Side-chain replacements in a minibinder against region 4 of Sigma-70

A surface that mixes exposed sulfur-bearing and aliphatic side chains with charges of both signs poses a chemical problem: a binder must cover the nonpolar parts without cutting charged groups off from water or a partner. Region 4 of Sigma-70 from Saccharopolyspora presents such a site, with acidic and nonpolar residues on a helical face next to strands and loops that carry basic ones. Structures and outcomes here are all computed, and no effect on binding has been measured.

Target sequence: MVGTVTTYRVEVERGKKYWTVYVPAVDRWTQARKVSEIGEMAQDLIECMLDVPAAEIELDIHIDLPAEVQERLDRAEALRAEAAQAQGKAAEELRGAAATLHDIGLSMREIGQVLGVSYQRAHQLVSGGRQAA

Starting binder, 85 residues: MSLEKYYSKLTKEELEAFLEYRDTFEKILEFAKEKGVEIESVSDLLLFLKKIAKENPIAKELRKAIYENPNVMRAFDKILEGMNQ

Folding the sequences together gives this model.
């Protein structure tokens, strides 16, 4: 680990022609033409004003967005989380199906054929390969 | 180069701050032009200054002055805006 790594809050809002980038810890601002440049410009400000190397800088970037935009982003994140949970539940059900088929006497080959998965995948499902699912 | 036509957009404080660094600003812009680097904004200027600061102490000092004094940053922003219209 390099020296002490400090996390700096970065407050960003849209100005007339550029993003206004403020770093409270140094009480100074810079600007960025593109969102992709915000991190580099904030780091440059901190490096210059505090004379610290880039390796000791982490950024906690907060962009001031219109409420509607933030709400849409929050909903998209929630939907992605729901999709991940649904995929996890589907994998759990498939493991249960494989386990049931195994309990009633099907071979791993037969389980793979019934479930439409490879022999190796059928083995993972029956043996409780939770990390693979 | 004559930058006086842009001074009307500056407050008194911005103009005073700009004049302290005018010669340096002009030299840096000429150097950027020689290197084929377009500087249309203060962020362009700051990134260029960062790039050459290791080998150019004047660039290091100007970069710090822009960050330390909001009047310098605002003046350079307004001057560059005028030059690129």
């Amino acid at each position: 680990m390099v020296g002490t790594v400090t996390t700096y809050r970065v407050e960003v809002e849209r100005g007339k022609k550029y993003w206004t980038v403020y770093v409270p810890a140094v009480d100074r601002w810079t600007q960025a033409r593109k969102v992709s440049e915000i991190g580099e410009m904030a780091q440059d400000l901190i490096e210059c004003m505090l004379d610290v190397p880039a390796a000791e800088i982490e950024l906690d970037i907060h962009i001031d967005l219109p409420a509607e935009v933030q709400e849409r982003l929050d909903r998209a994140e929630a939907l992605r989380a729901e999709a991940a949970q649904a995929q996890g539940k589907a994998a759990e059900e498939l493991r249960g199906a494989a386990a049931t088929l195994h309990d009633i006497g099907l071979s791993m080959r037969e389980i793979g054929q019934v479930l439409g998965v490879s022999y190796q995948r059928a083995h993972q499902l029956v043996s409780g390969g939770r990390q693979a699912a | 180069m004559s930058l006086e036509k842009y001074y009307s957009k500056l407050t008194k404080e911005e103009l005073e701050a700009f004049l302290e660094y005018r010669d340096t600003f002009e030299k840096i812009l000429e150097f950027a032009k020689e290197k084929g680097v377009e500087i249309e904004s203060v962020s362009d200027l700051l990134l260029f200054l960062k790039k050459i600061a290791k080998e150019n102490p004047i660039a290091k000092e100007l970069r710090k002055a822009i960050y330390e004094n909001p009047n310098v940053m605002r003046a350079f922003d307004k001057i560059l805006e005028g030059m690129n219209q």

Each round modifies the best design so far and is compared with it. Replacements are always in the binder and are carried forward only where stated.

Round 1 makes two replacements, K to Y at position 50 and E to D at position 68. K50, in helix 3, lies against target D44 and pairs with target E47, while E68, in helix 4, rests on target M49. The variant ranks lower. Y50 keeps the D44 contact without the salt bridge, and D68 stays on M49 and pairs with target R28. Binder S43 and L47 each lose a contact, so the cost may lie in altered seating of helix 3.

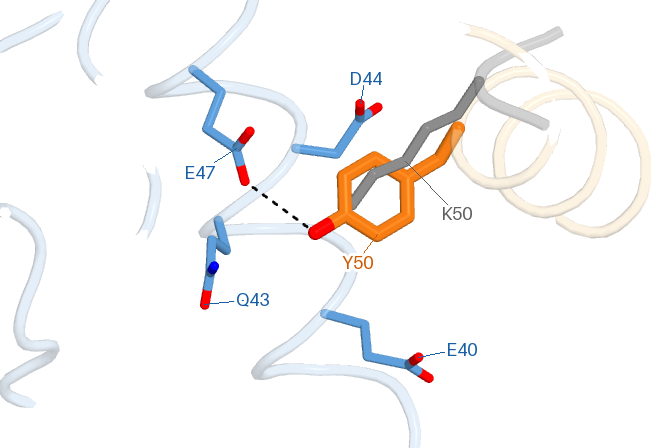
K to Y at position 50 near target D44 and E47, with the old side chain gray, the new one orange and target residues blue. Here and below, any dashes link polar atoms that lie close in one sampled model; the text goes by what most predictions agree on, which may be fewer bonds.

Round 2 changes K to R at position 50 and R to F at position 63. K50 pairs with target E47, and R63, in helix 4, pairs with target D44 and touches C48. This design is far inferior by the score, and no reliable complex emerges. Since arginine preserves the charge at 50, the loss of charge at 63 is the likelier cause.

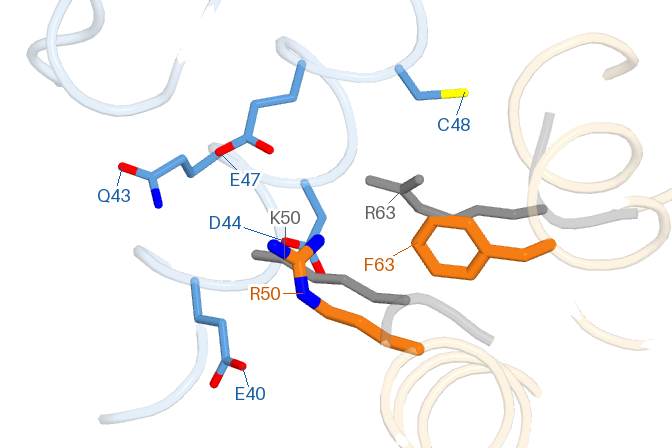
K to R at position 50 and R to F at position 63, with target D44, E47 and C48.

Round 3 combines L to R at position 46, Y to F at position 67 and E to Q at position 81. L46 sits on target M41, and E81, in helix 5, pairs with target K17. Y67 lies against target T30, D44, L45, C48 and M49, hydrogen bonding to D44 and making a backbone hydrogen bond with R28. Predicted binding is much weaker, with no dependable placement. A charge on a nonpolar contact, a missing hydroxyl and a neutralized acid could each contribute.

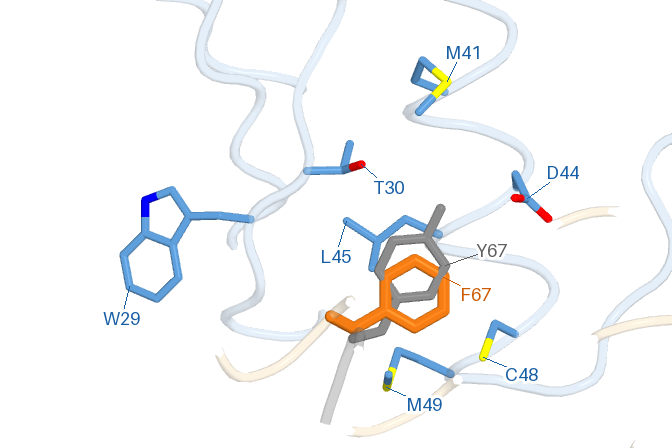
Y to F at position 67 among target T30, D44, L45, C48 and M49.

Round 4 tests L to Q at position 46, M to S at position 73 and E to M at position 81. The old residues respectively cover target M41, graze W29 and T30, and pair with K17. The design ranks far lower and cannot be positioned with confidence. Making two hydrophobic side chains polar may weaken the interface or the binder's own core.

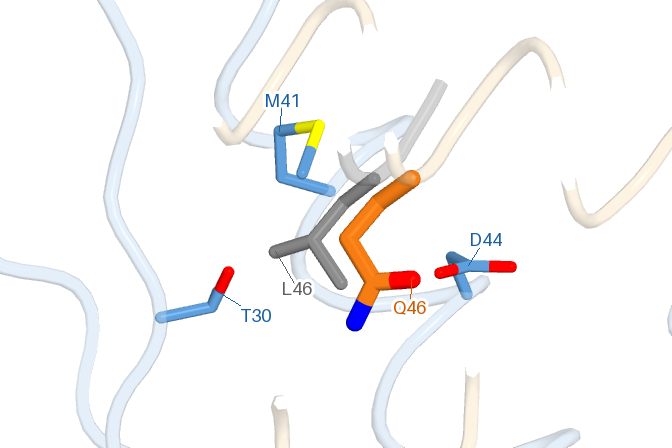
L to Q at position 46 beside target T30, M41 and D44.

Round 5 introduces L to G at position 47, M to Y at position 73 and D to M at position 77. L47 contacts target E40 and M41, M73 brushes W29 and T30, and D77 hydrogen bonds to Y18. The result is greatly inferior by the score, and its binding geometry is uncertain. Glycine may destabilize helix 3, and tyrosine may not fit where the flexible methionine does.

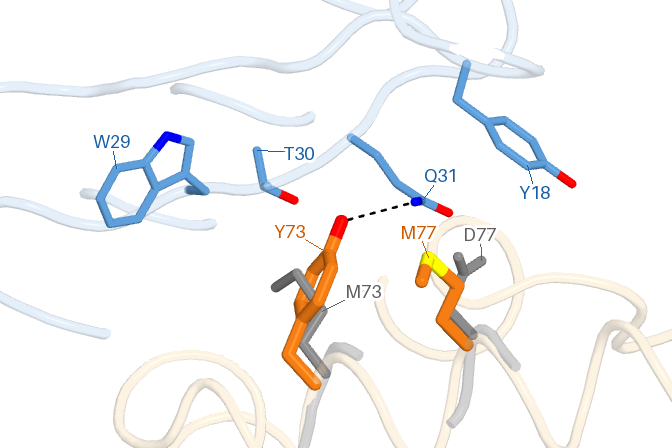
M to Y at position 73 and D to M at position 77, near target Y18, W29, T30 and Q31.

Round 6 alters helix 3 with D to R at position 44, L to N at position 46 and K to Q at position 50. These residues engage target R33, M41 and E47, respectively. The variant is predicted to bind far more weakly and lacks a credible arrangement. Plausibly the new arginine repels R33 and asparagine covers M41 poorly.

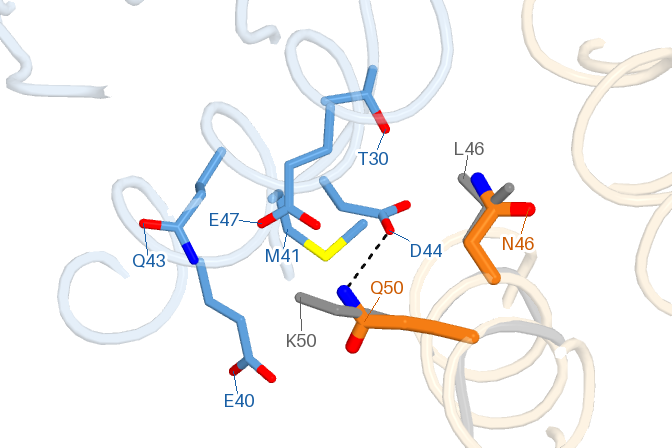
L to N at position 46 and K to Q at position 50, with target M41, D44 and E47.

Round 7 changes two loop residues, T to S at position 11 and S to A at position 41. T11 has no lasting target contact, and S41 leans on target R33. This design ranks higher and becomes the best so far, with both replacements carried forward. S11 remains uninvolved, while A41 touches target Y18 as well as R33. A small nonpolar group may nestle better there, though the two replacements are not tested apart.

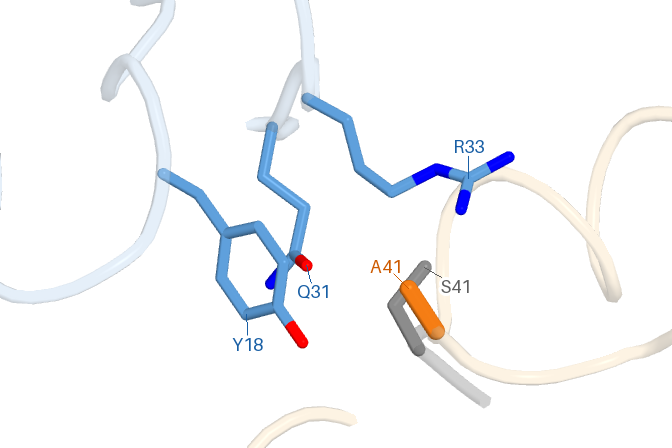
S to A at position 41 near target Y18, Q31 and R33.

Round 8 tries K to E at position 64, D to F at position 77 and E to Y at position 81. K64 rests on target C48, D77 now only skims Y18 and Q31, and E81 pairs with K17. Weaker binding is predicted. E64 hardly reaches C48, F77 lies on Y18 and Q31, and Y81 touches K17 with no salt bridge. The added aromatic contact apparently fails to repay the losses at 64 and 81.

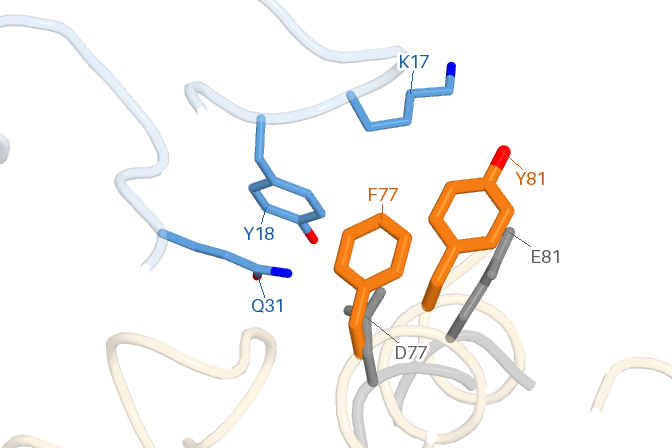
D to F at position 77 and E to Y at position 81, with target K17, Y18 and Q31.

Round 9 comprises E to I at position 40, L to A at position 47 and E to D at position 81. Binder E40, in a loop, pairs with target R33, L47 covers target E40 and M41, and E81 pairs with K17. The variant is inferior by the score. D81 keeps its salt bridge, but I40 only grazes R33 and A47 falls out of contact, which points toward positions 40 and 47.

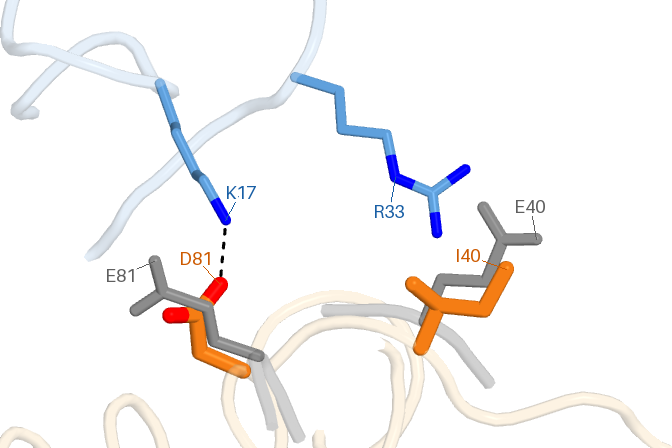
E to I at position 40 and E to D at position 81, with target R33 and K17.

Round 10 brings E to Y at position 40, L to F at position 46 and E to G at position 68. The old side chains pair with target R33, cover M41 and rest on M49, respectively. The design ranks much lower. F46 still meets M41, but Y40 and G68 make only glancing contacts and binder A41 leaves R33. New salt bridges from binder K60 and K64 to target D51 suggest a shifted, less favorable fit.

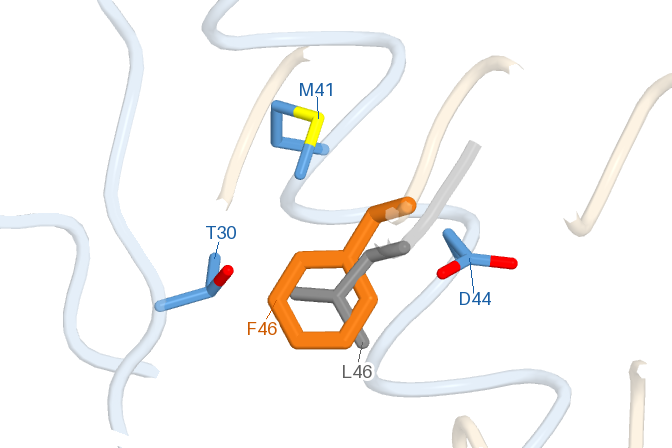
L to F at position 46 beside target T30, M41 and D44.

Round 11 makes A to T at position 41, K to A at position 64 and M to A at position 73. A41 touches target Y18 and R33, K64 lies on C48, and M73 is at the edge of W29 and T30. Computed binding weakens sharply, and no trustworthy complex forms. Branched threonine may crowd the loop, while the alanines remove packing surface.

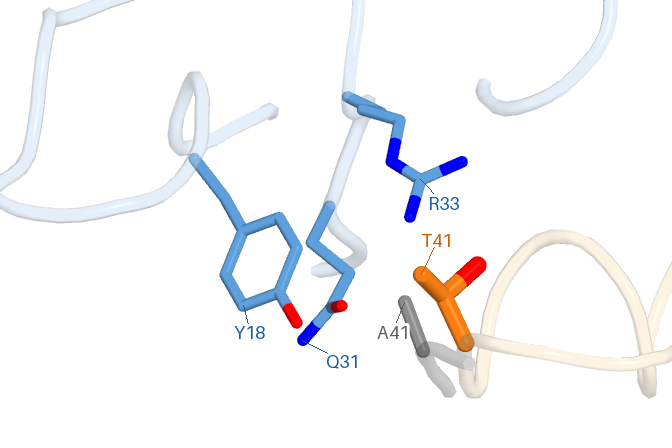
A to T at position 41 near target Y18, Q31 and R33.

Round 12 joins S to H at position 43, M to G at position 73 and D to Y at position 77. S43 contacts target M41, while M73 and D77 lightly touch W29 and T30, and Y18 and Q31, respectively. The outcome is far inferior by the score. H43 reaches target Y18, Q31, R33 and M41, but G73 loses contact and Y77 merely brushes Q31. Binder A41 also parts from R33 and E81 from K17, so the ring may wedge neighboring contacts apart.

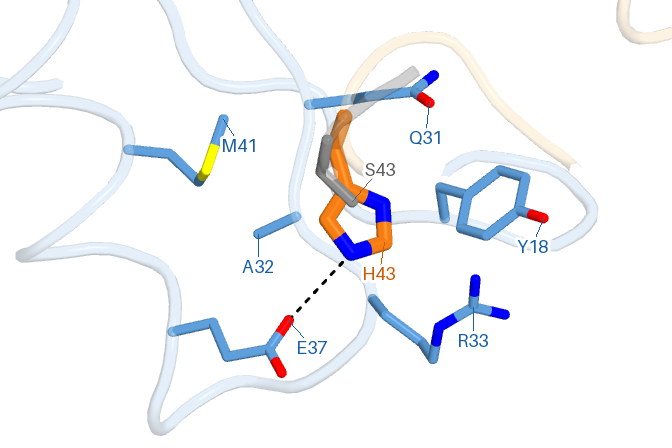
S to H at position 43 among target Y18, Q31, R33, E37 and M41.

Round 13 uses E to T at position 40, K to Y at position 50 and R to F at position 63. The old residues form salt bridges with target R33, E47 and D44, respectively. This variant ranks far lower, with its placement unresolved. Removing these charge pairs together probably costs more than aromatic surface can restore.

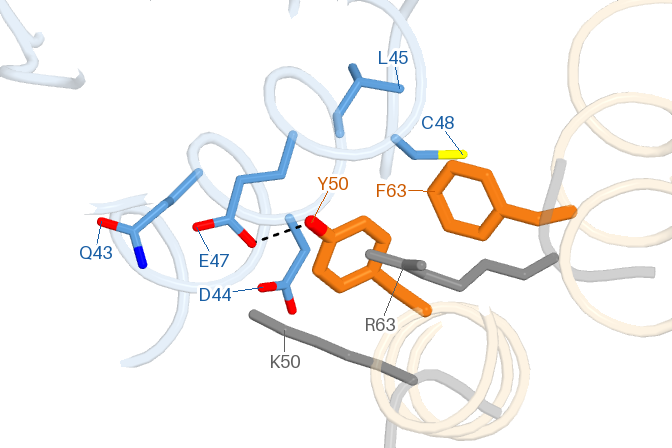
K to Y at position 50 and R to F at position 63, near target D44, E47 and C48.

Round 14 pairs D to A at position 44 with K to N at position 50. Binder D44 forms a salt bridge with target R33, and K50 with target E47. The ranking is essentially unchanged, and neither replacement is kept. A44 scarcely touches R33, N50 hydrogen bonds to target D44, and binder S43 gains hydrogen bonds to target R33 and E37. Both salt bridges therefore seem dispensable when other polar contacts compensate.

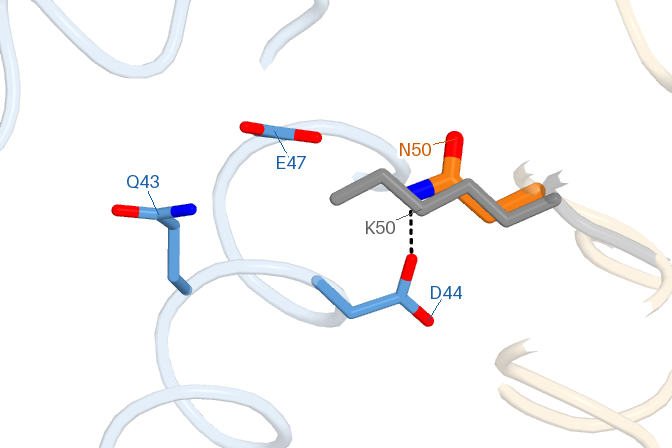
K to N at position 50 with target Q43, D44 and E47.

Round 15 changes T to A at position 24, in helix 2, along with V to L at position 72 and R to D at position 74, in helix 5. None of the old residues holds a stable target contact. The design is superior by the score, and all three replacements enter the best design so far. The new residues also stay clear of the target, so contacts do not explain the gain. Alanine and leucine favor helices more than threonine and valine do, which might steady the fold.

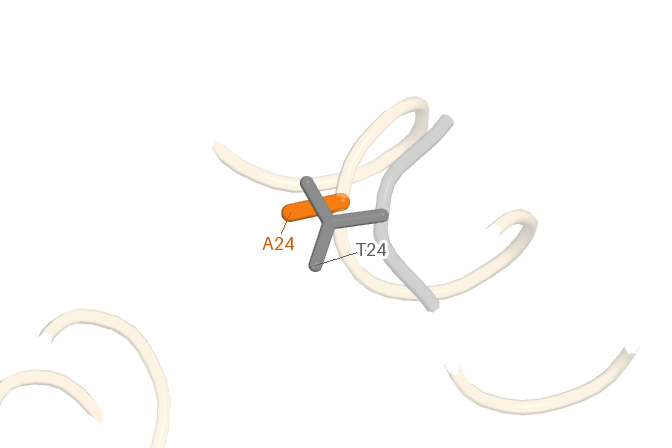
T to A at position 24, with no target residue near enough to draw.

Round 16 applies A to K at position 41, D to G at position 44 and L to M at position 47. A41 touches target R33, binder D44 pairs with it, and L47 covers target E40 and M41. Much weaker binding is predicted. K41 lies against R33, G44 loses contact, and M47 keeps the leucine's contacts while adding target D44. Placing a positive charge by R33 while removing a neighboring acid is a likely penalty.

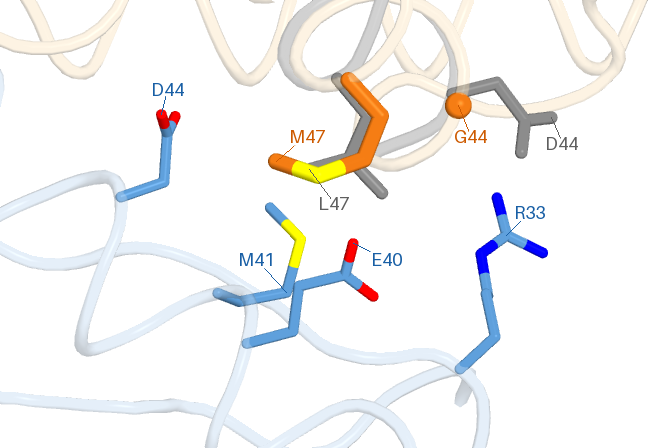
D to G at position 44 and L to M at position 47, with target R33, E40, M41 and D44.

Round 17 contains L to I at position 47, Y to F at position 67 and D to L at position 77. L47 covers target E40 and M41, Y67 spans T30 and the target helix while bonding to R28 and D44, and D77 skims Y18 and Q31. The variant ranks lower. I47 retains only M41, and L77 settles on Y18 and Q31. F67 stays on the helix but loses T30 and both hydrogen bonds, suggesting that the hydroxyl helps anchor the ring.

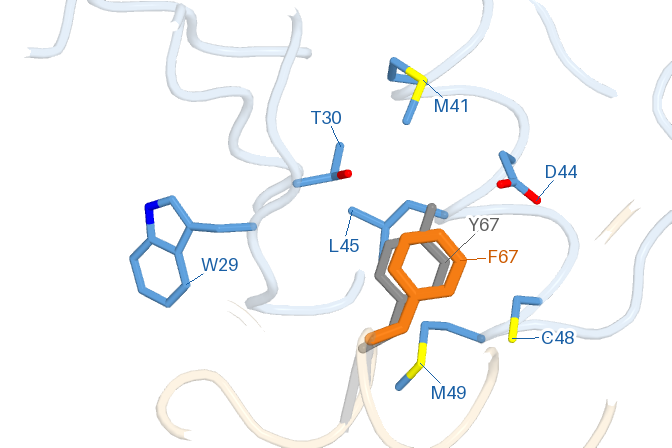
Y to F at position 67 with target T30, M41, D44, L45, C48 and M49.

Round 18 makes L to K at position 47, E to L at position 68 and D to G at position 77. L47 lies on target E40 and M41, E68 on M49, and D77 barely meets Y18 and Q31. This design is predicted to bind more tightly, and all three replacements are kept. K47 preserves the packing and adds salt bridges to target E37 and E40, L68 rests on M49, and G77 makes no steady contact. Binder S43 also hydrogen bonds to E37. Lysine probably suits a spot where methionine borders acids, and leucine suits M49, though no replacement is isolated.

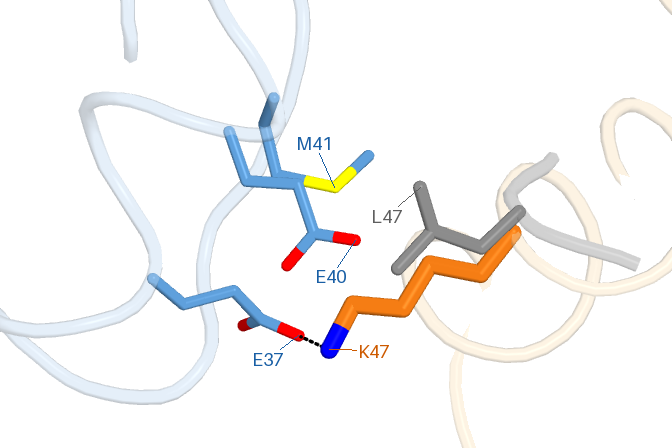
L to K at position 47 beside target E37, E40 and M41.

The round 18 design is the best overall. It ranks far higher than the start, and its interface is predicted with confidence.

Final binder sequence: MSLEKYYSKLSKEELEAFLEYRDAFEKILEFAKEKGVEIEAVSDLLKFLKKIAKENPIAKELRKAIYLNPNLMDAFGKILEGMNQ

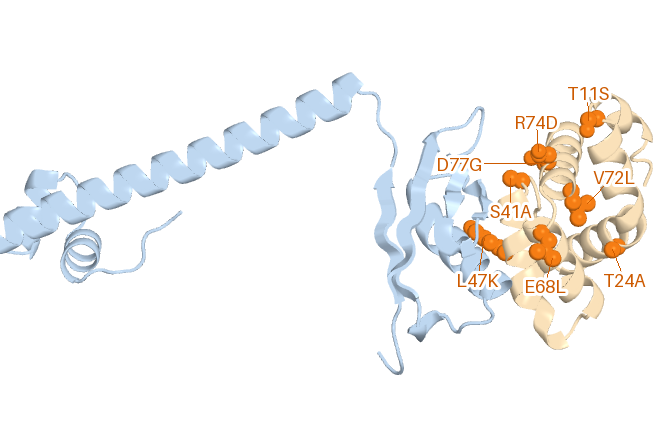
The whole final complex, with the target pale blue, the binder pale orange and side chains that differ from the start as orange spheres.

The predictions favor a binder that covers the target's nonpolar helical patch and matches the charges around it, although grouped replacements make each preference an inference. At the center, binder Y67 offers both a ring for target L45, C48 and M49 and hydrogen bonds to T30 and D44. Hydrophobic binder residues surround it: L46 on target M41, L68 on M49, and M73 on T30 and Q31. Every variant that alters L46 or M73 ranks far lower.

At the rim, the predictions favor basic binder residues at 47 and 63, facing target E37, E40 and D44, and acidic ones at 40 and 81, facing target R33 and K17. Small side chains suit binder positions 41 and 43, whereas the charges at binder positions 44 and 50 appear negotiable. They disfavor phenylalanine at 63 or 67, polar or aromatic residues at 46, added positive charge beside target R33, and bulk at 77, where extra contact never accompanies a higher rank.